# Refining a nanobody against a Sel1 repeat protein

The starting design is a 118-residue nanobody (VHH) that has no reliably predicted position on its target, a Sel1 repeat family protein from Thiothrix. All structures and binding effects described here are computed, and none has been measured in a laboratory.

Target sequence: MSKFPLLAFLVVFSVSANESPPTSPVPTPTNEIILDLQSEDPYVQNNLGWKYESGNGVPRNDSEAVKWFRKSAEQGNPYGQFNLGWMYENGRGIPHDLTQARQWYQRAATQGLGYAQEAMLRLGQQ

Starting nanobody: QVQLVESGGGLVQAGGSLRLSCVVSGSISSDDAMGWYRQAPGKQRELVAAILGFGRTIYVDSVKGRFTISKDNAKKTVYLQMNSLKPEDTADYFCNLQPIFIPGDDVWGQGTQVTVSS

Residues are numbered sequentially along each chain, not by an antibody scheme. Each trial makes substitutions in the best nanobody so far, called the template, within its binding loops CDR1, CDR2 and CDR3.

## Trial 1: Phe54Thr + Gly104Asn

Phe54Thr removes an aromatic ring from CDR2, and Gly104Asn adds a polar side chain to CDR3. Neither original residue has contacts that can be trusted. Scoring the pair suggests poorer binding to the target, so the template stays. The variant also lacks a dependable pose, which leaves the decline unexplained.

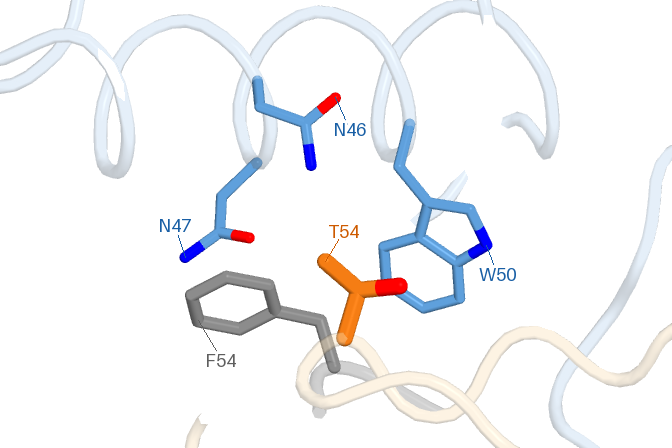
Phe54Thr, with the old side chain in gray, the new one in orange, and target Asn46, Asn47 and Trp50 in blue. The close-ups each come from a single predicted structure, whose polar contacts are dashed; only those that persist from model to model count as bonds in the text.

## Trial 2: Asp31Val

Asp31Val replaces a charged CDR1 residue, whose contacts are unknown, with a small hydrophobic one. Against the template, the variant is predicted to bind far tighter, and it becomes the new template.

The nanobody now has a defined pose, with Val31 resting against target Trp50. Valine probably suits this aromatic surface better than aspartate, whose charge is costly to strip of water.

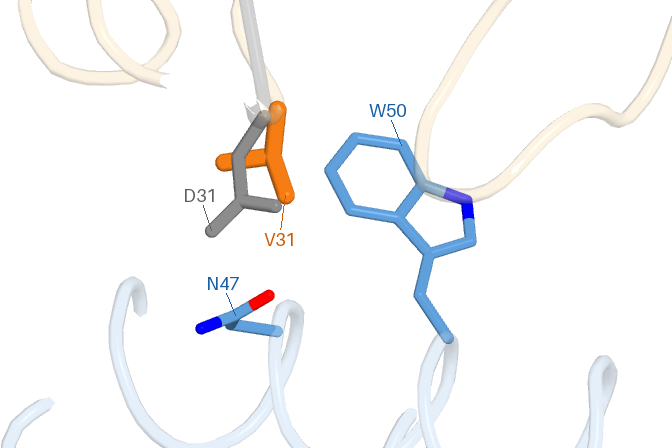
Asp31Val, shown with target Asn47 and Trp50.

## Trial 3: Gln98Glu

Gln98 in CDR3 makes a backbone hydrogen bond with target Tyr79 and lies against target Tyr115. With Gln98Glu introduced, the computed affinity holds about steady, and the template keeps glutamine.

Glu98 retains the contact with target Tyr115 but loses the hydrogen bond. The similar shapes of the two side chains may explain the small effect.

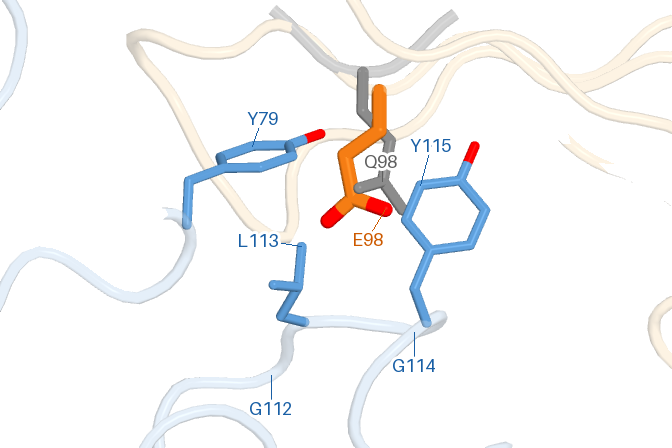
Gln98Glu, shown with target Tyr79, Leu113 and Tyr115.

## Trial 4: Ala33Trp + Gln98Trp

Ala33 in CDR1 and Gln98 in CDR3 both touch target Tyr79 and Tyr115. Turning both into tryptophan leaves the nanobody a far weaker binder in the prediction, and the pair is dropped.

The pose becomes uncertain. Two bulky rings aimed at the same tyrosines probably overfill the space, though either could be responsible.

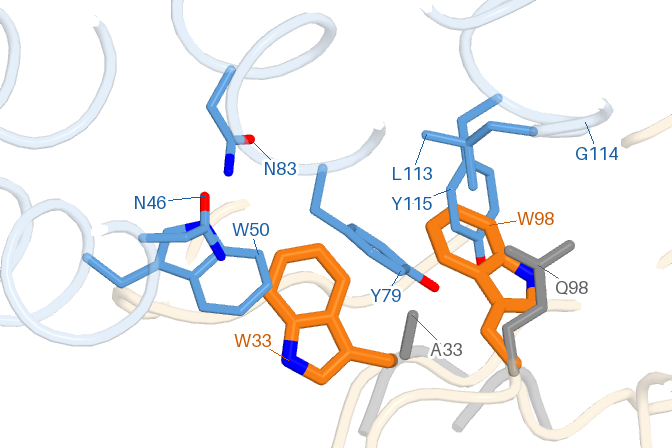
Ala33Trp + Gln98Trp, shown with target Trp50, Tyr79 and Tyr115.

## Trial 5: Leu52Tyr + Phe101Trp

Leu52 in CDR2 nestles among target Trp50, Phe82 and Tyr115, while Phe101 in CDR3 leans on target Tyr43. With Leu52Tyr + Phe101Trp in place, modelled binding falls sharply, so the template stands.

Tyr52 keeps the same three partners, and Trp101 meets target Val44 and Asn47 instead. The nanobody shifts: Phe54 reaches target Ser54 and Ile58 reaches target Tyr115, but Gln98 loses both its contacts and Pro103 leaves target Pro78. The larger side chains may force a poorer overall fit.

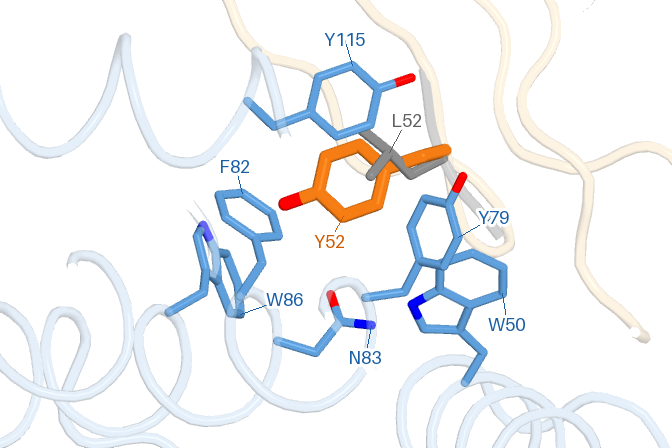
Leu52Tyr, shown with target Trp50, Phe82 and Tyr115.

## Trial 6: Arg56Gln + Ile100Val

Arg56 in CDR2 forms a salt bridge with target Glu53, hydrogen-bonds to target Asn83 and lies against target Trp86. Ile100 in CDR3 touches target Trp50 and Tyr79. Scoring Arg56Gln + Ile100Val suggests much poorer binding, and the template is unchanged.

The variant cannot be placed reliably. Glutamine is neutral and cannot form the salt bridge, which is a plausible cause, but this trial does not separate the two substitutions.

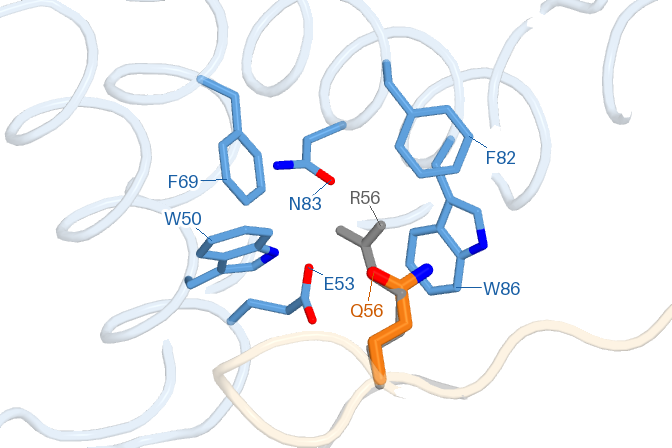
Arg56Gln, shown with target Glu53, Asn83 and Trp86.

## Trial 7: Arg56Ser + Phe101Gly

This pair shortens Arg56, which engages target Glu53, Asn83 and Trp86, and removes the Phe101 ring that meets target Tyr43. Compared with the template, the variant is expected to bind far more weakly and is set aside.

No trustworthy pose emerges. Serine lacks arginine's reach and charge, and glycine adds flexibility, so two loops may lose their hold at once.

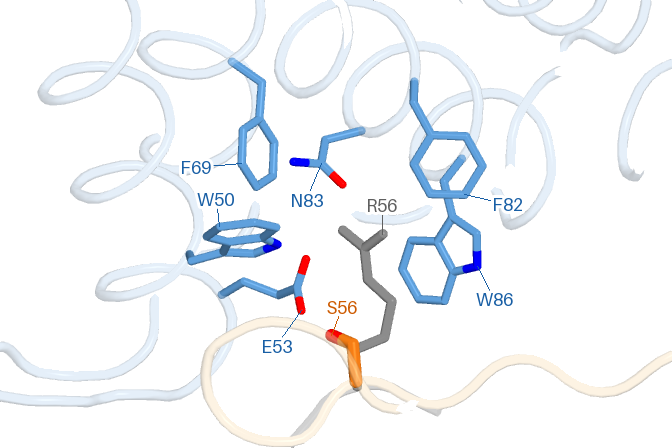
Arg56Ser, shown with target Glu53, Asn83 and Trp86.

## Trial 8: Ile100Gly + Phe101Leu

In CDR3, Ile100 sits against target Trp50 and Tyr79, and Phe101 against target Tyr43. With Ile100Gly + Phe101Leu introduced, predicted affinity drops steeply, and neither is kept.

Both new residues only graze target Tyr43. Arg56 gains contact with target Trp50, and Pro99 a backbone hydrogen bond to target Tyr79, while Val31 and Pro103 lose their contacts. The gains apparently cannot make up for the hydrophobic surface removed from CDR3.

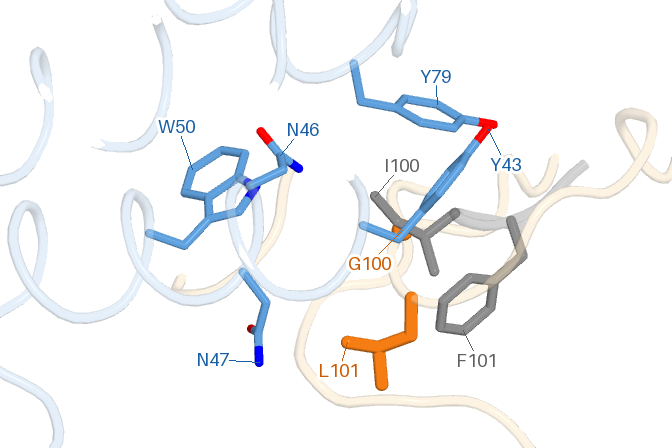
Ile100Gly + Phe101Leu, shown with target Tyr43, Trp50 and Tyr79.

## Trial 9: Ala33Asp + Gln98Glu

Ala33 and Gln98, both in contact with target Tyr79 and Tyr115, become acidic. Ala33Asp + Gln98Glu leaves the nanobody a stronger predicted binder, and both substitutions join Val31 in the template.

Asp33 touches target Tyr115 and hydrogen-bonds to it. Glu98 hydrogen-bonds to target Tyr79 and lies against target Tyr79, Leu113 and Tyr115. The pose shifts, bringing Tyr37 to target Gly114, Phe54 to target Ser54 and Arg56 to target Trp50. Val31 and Ile100 leave target Trp50, and Ala50 leaves target Tyr115.

Carboxylates accept hydrogen bonds well from tyrosine hydroxyls, a likely source of the gain. Since Gln98Glu alone makes little difference in trial 3, Asp33 appears necessary, whether it acts by itself or together with Glu98.

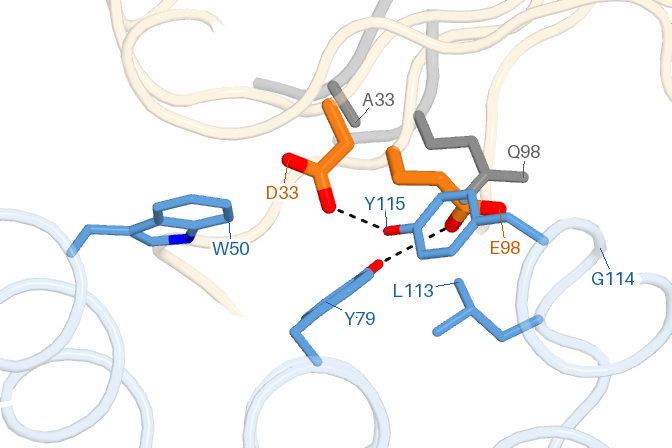
Ala33Asp + Gln98Glu, shown with target Tyr79, Leu113 and Tyr115.

## Trial 10: Arg56Leu + Pro103Leu

Arg56 now touches target Trp50 and Trp86 while bonding to target Glu53 and Asn83, and Pro103 in CDR3 rests on target Tyr43. With leucine at both positions, computed binding falls a long way, and the pair is discarded.

The pose is no longer well defined. Leucine cannot make arginine's polar bonds, and losing proline may also loosen CDR3.

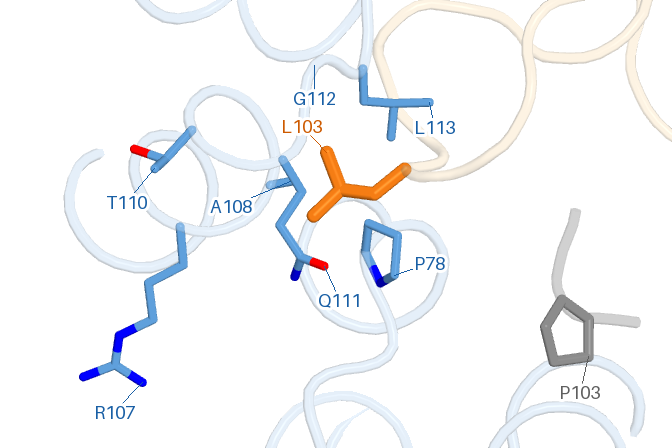
Pro103Leu, shown with target Pro78, Gln111 and Leu113.

## Trial 11: Arg56Phe

Here Arg56 alone changes, trading the side chain that meets target Trp50, Glu53, Asn83 and Trp86 for an aromatic ring. Scoring Arg56Phe suggests much poorer binding, so arginine stays.

The variant has no dependable placement. A ring might seem a good partner for two tryptophans, but it offers neither a salt bridge nor a side-chain hydrogen bond. This single substitution shows that position 56 matters by itself in the predictions, probably through those polar interactions.

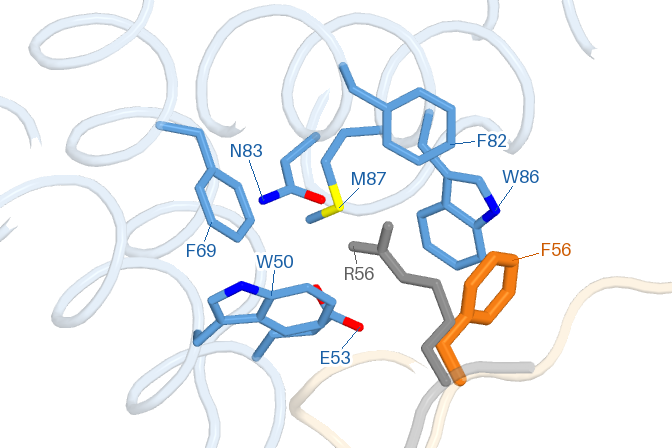
Arg56Phe, shown with target Trp50, Glu53, Asn83 and Trp86.

## Trial 12: Ile100Val + Ile102Tyr

In CDR3, Ile100 lies against target Tyr79, while Ile102 only brushes target Tyr43. Set against the template, the Ile100Val + Ile102Tyr variant is predicted to bind tighter, and it takes over as the template.

Val100 keeps the contact with target Tyr79, and Tyr102 still only skims target Tyr43. The contacts do not explain the gain, and neither substitution can take the credit alone. Valine's acceptance here does point toward Arg56Gln as the main problem in trial 6, although that template differs.

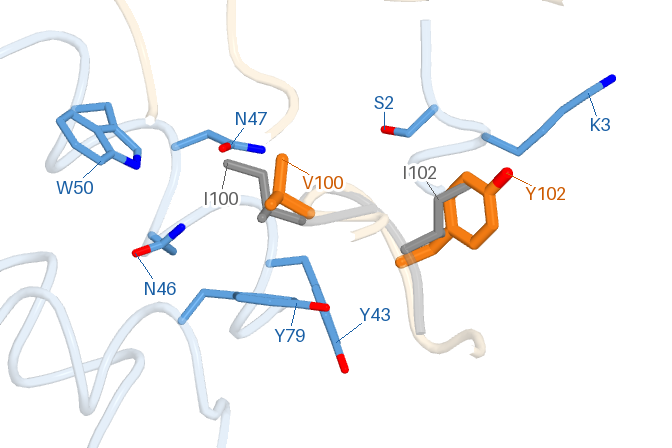
Ile100Val + Ile102Tyr, shown with target Tyr43, Trp50 and Tyr79.

## Trial 13: Tyr102Arg

Tyr102 has only a glancing contact with target Tyr43. With Tyr102Arg introduced, modelled affinity falls, and tyrosine is retained.

Arg102 finds no consistent partner, although neighbouring Phe101 gains contact with target Tyr43. So small a change in contacts gives no clear explanation, but tyrosine may help shape the loop.

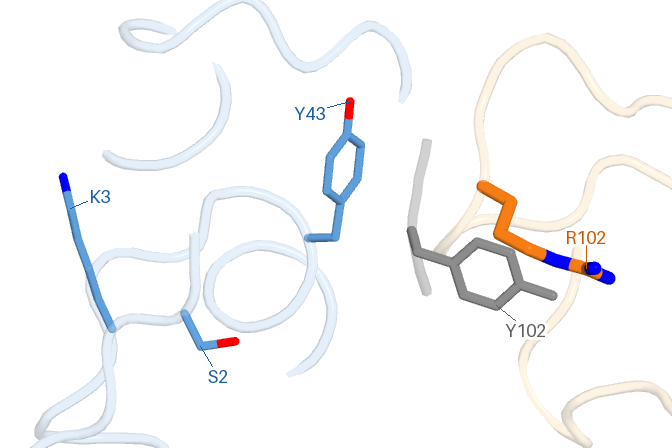
Tyr102Arg, shown with target Ser2, Lys3 and Tyr43.

## Trial 14: Leu52Arg

Leu52 sits among the rings of target Trp50, Phe82 and Tyr115. Leu52Arg is predicted to leave the nanobody a far weaker binder and is not carried forward.

No reliable pose remains. Burying a long, charged side chain in this hydrophobic cluster is probably costly. Together with trial 5, where tyrosine is one of two changes, this suggests a preference for a compact, nonpolar residue.

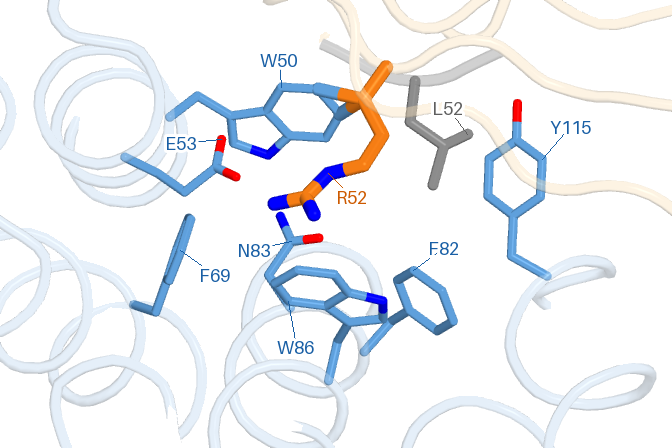
Leu52Arg, shown with target Trp50, Phe82 and Tyr115.

## Trial 15: Arg56Met + Pro103Tyr

Arg56 bonds to target Glu53 and Asn83 beside target Trp50 and Trp86, and Pro103 touches target Tyr43. With Arg56Met + Pro103Tyr in place, expected binding falls heavily, so the template remains.

The variant's position on the target is uncertain. Methionine is long and flexible like arginine but uncharged, so length alone may be insufficient. Replacing the rigid proline could also contribute.

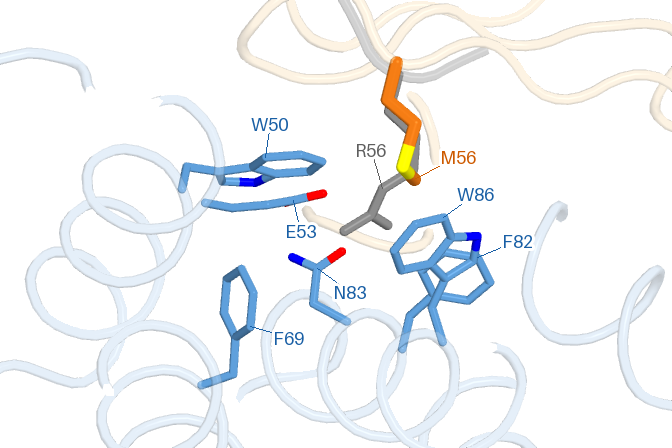
Arg56Met, shown with target Glu53, Asn83 and Trp86.

## Trial 16: Arg56Met + Phe101Val

Arg56Met again removes the partner of target Glu53 and Asn83, while Phe101Val shrinks a residue that now rests on target Asn47. Scoring the pair suggests far poorer binding, and the template is kept.

This variant also fails to settle into a clear pose. The missing arginine is the likely cause, given the other trials at that position, though the smaller Val101 may add to the loss.

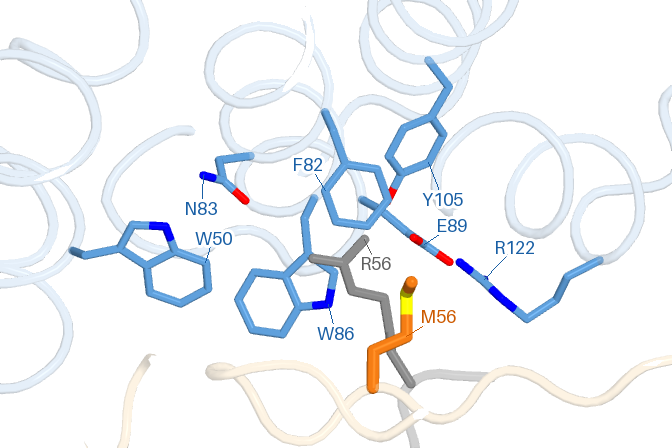
Arg56Met, shown with target Trp50, Asn83 and Trp86.

## The final design

The best design is the template from trial 12, carrying Asp31Val + Ala33Asp + Gln98Glu + Ile100Val + Ile102Tyr. It is predicted to bind far better than the starting nanobody, with a confidently modelled interface on a mostly helical face of the target.

Final nanobody: QVQLVESGGGLVQAGGSLRLSCVVSGSISSVDDMGWYRQAPGKQRELVAAILGFGRTIYVDSVKGRFTISKDNAKKTVYLQMNSLKPEDTADYFCNLEPVFYPGDDVWGQGTQVTVSS

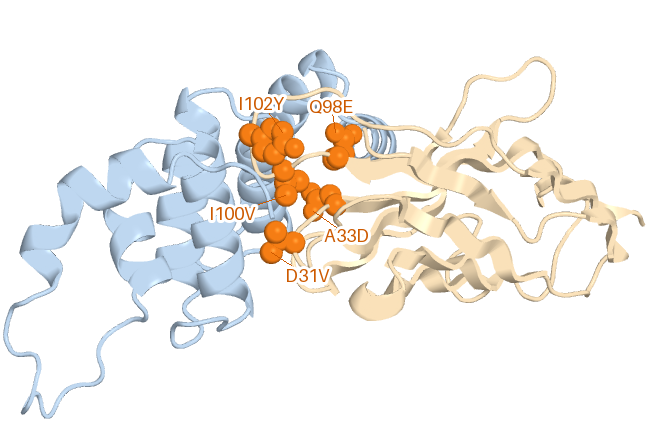
The whole final complex, with the target in pale blue, the nanobody in pale orange and the side chains that differ from the start as orange spheres.

## What this target wants from a binder

The predictions favor a binder that covers the target's aromatic residues and satisfies the polar groups among them. In CDR2, they favor arginine at 56, which bonds to target Glu53 and Asn83 and lies against target Trp50 and Trp86. They also favor a compact hydrophobic residue, leucine, at 52, among target Trp50, Phe82 and Tyr115.

Acidic residues at binder positions 33 and 98 are favored together, hydrogen-bonding to target Tyr115 and Tyr79 respectively. Valine at 31 brings a large predicted gain over aspartate, although its contact with target Trp50 does not persist. In CDR3, Val100 and Tyr102 are favored as a pair, and Val100, Phe101 and Pro103 cover target Tyr79, Asn47 and Tyr43. The binder's Phe54 and Ile58 and its framework residues Tyr37, Leu47 and Val60 complete the interface, though none is tested alone.

The predictions argue against replacing Arg56, since every variant without it fares far worse, and against arginine at binder positions 52 or 102. On the evidence of paired substitutions, they also disfavor tryptophans at 33 and 98, larger aromatic side chains at 52 and 101, and stripping hydrophobic bulk from 100 and 101 together.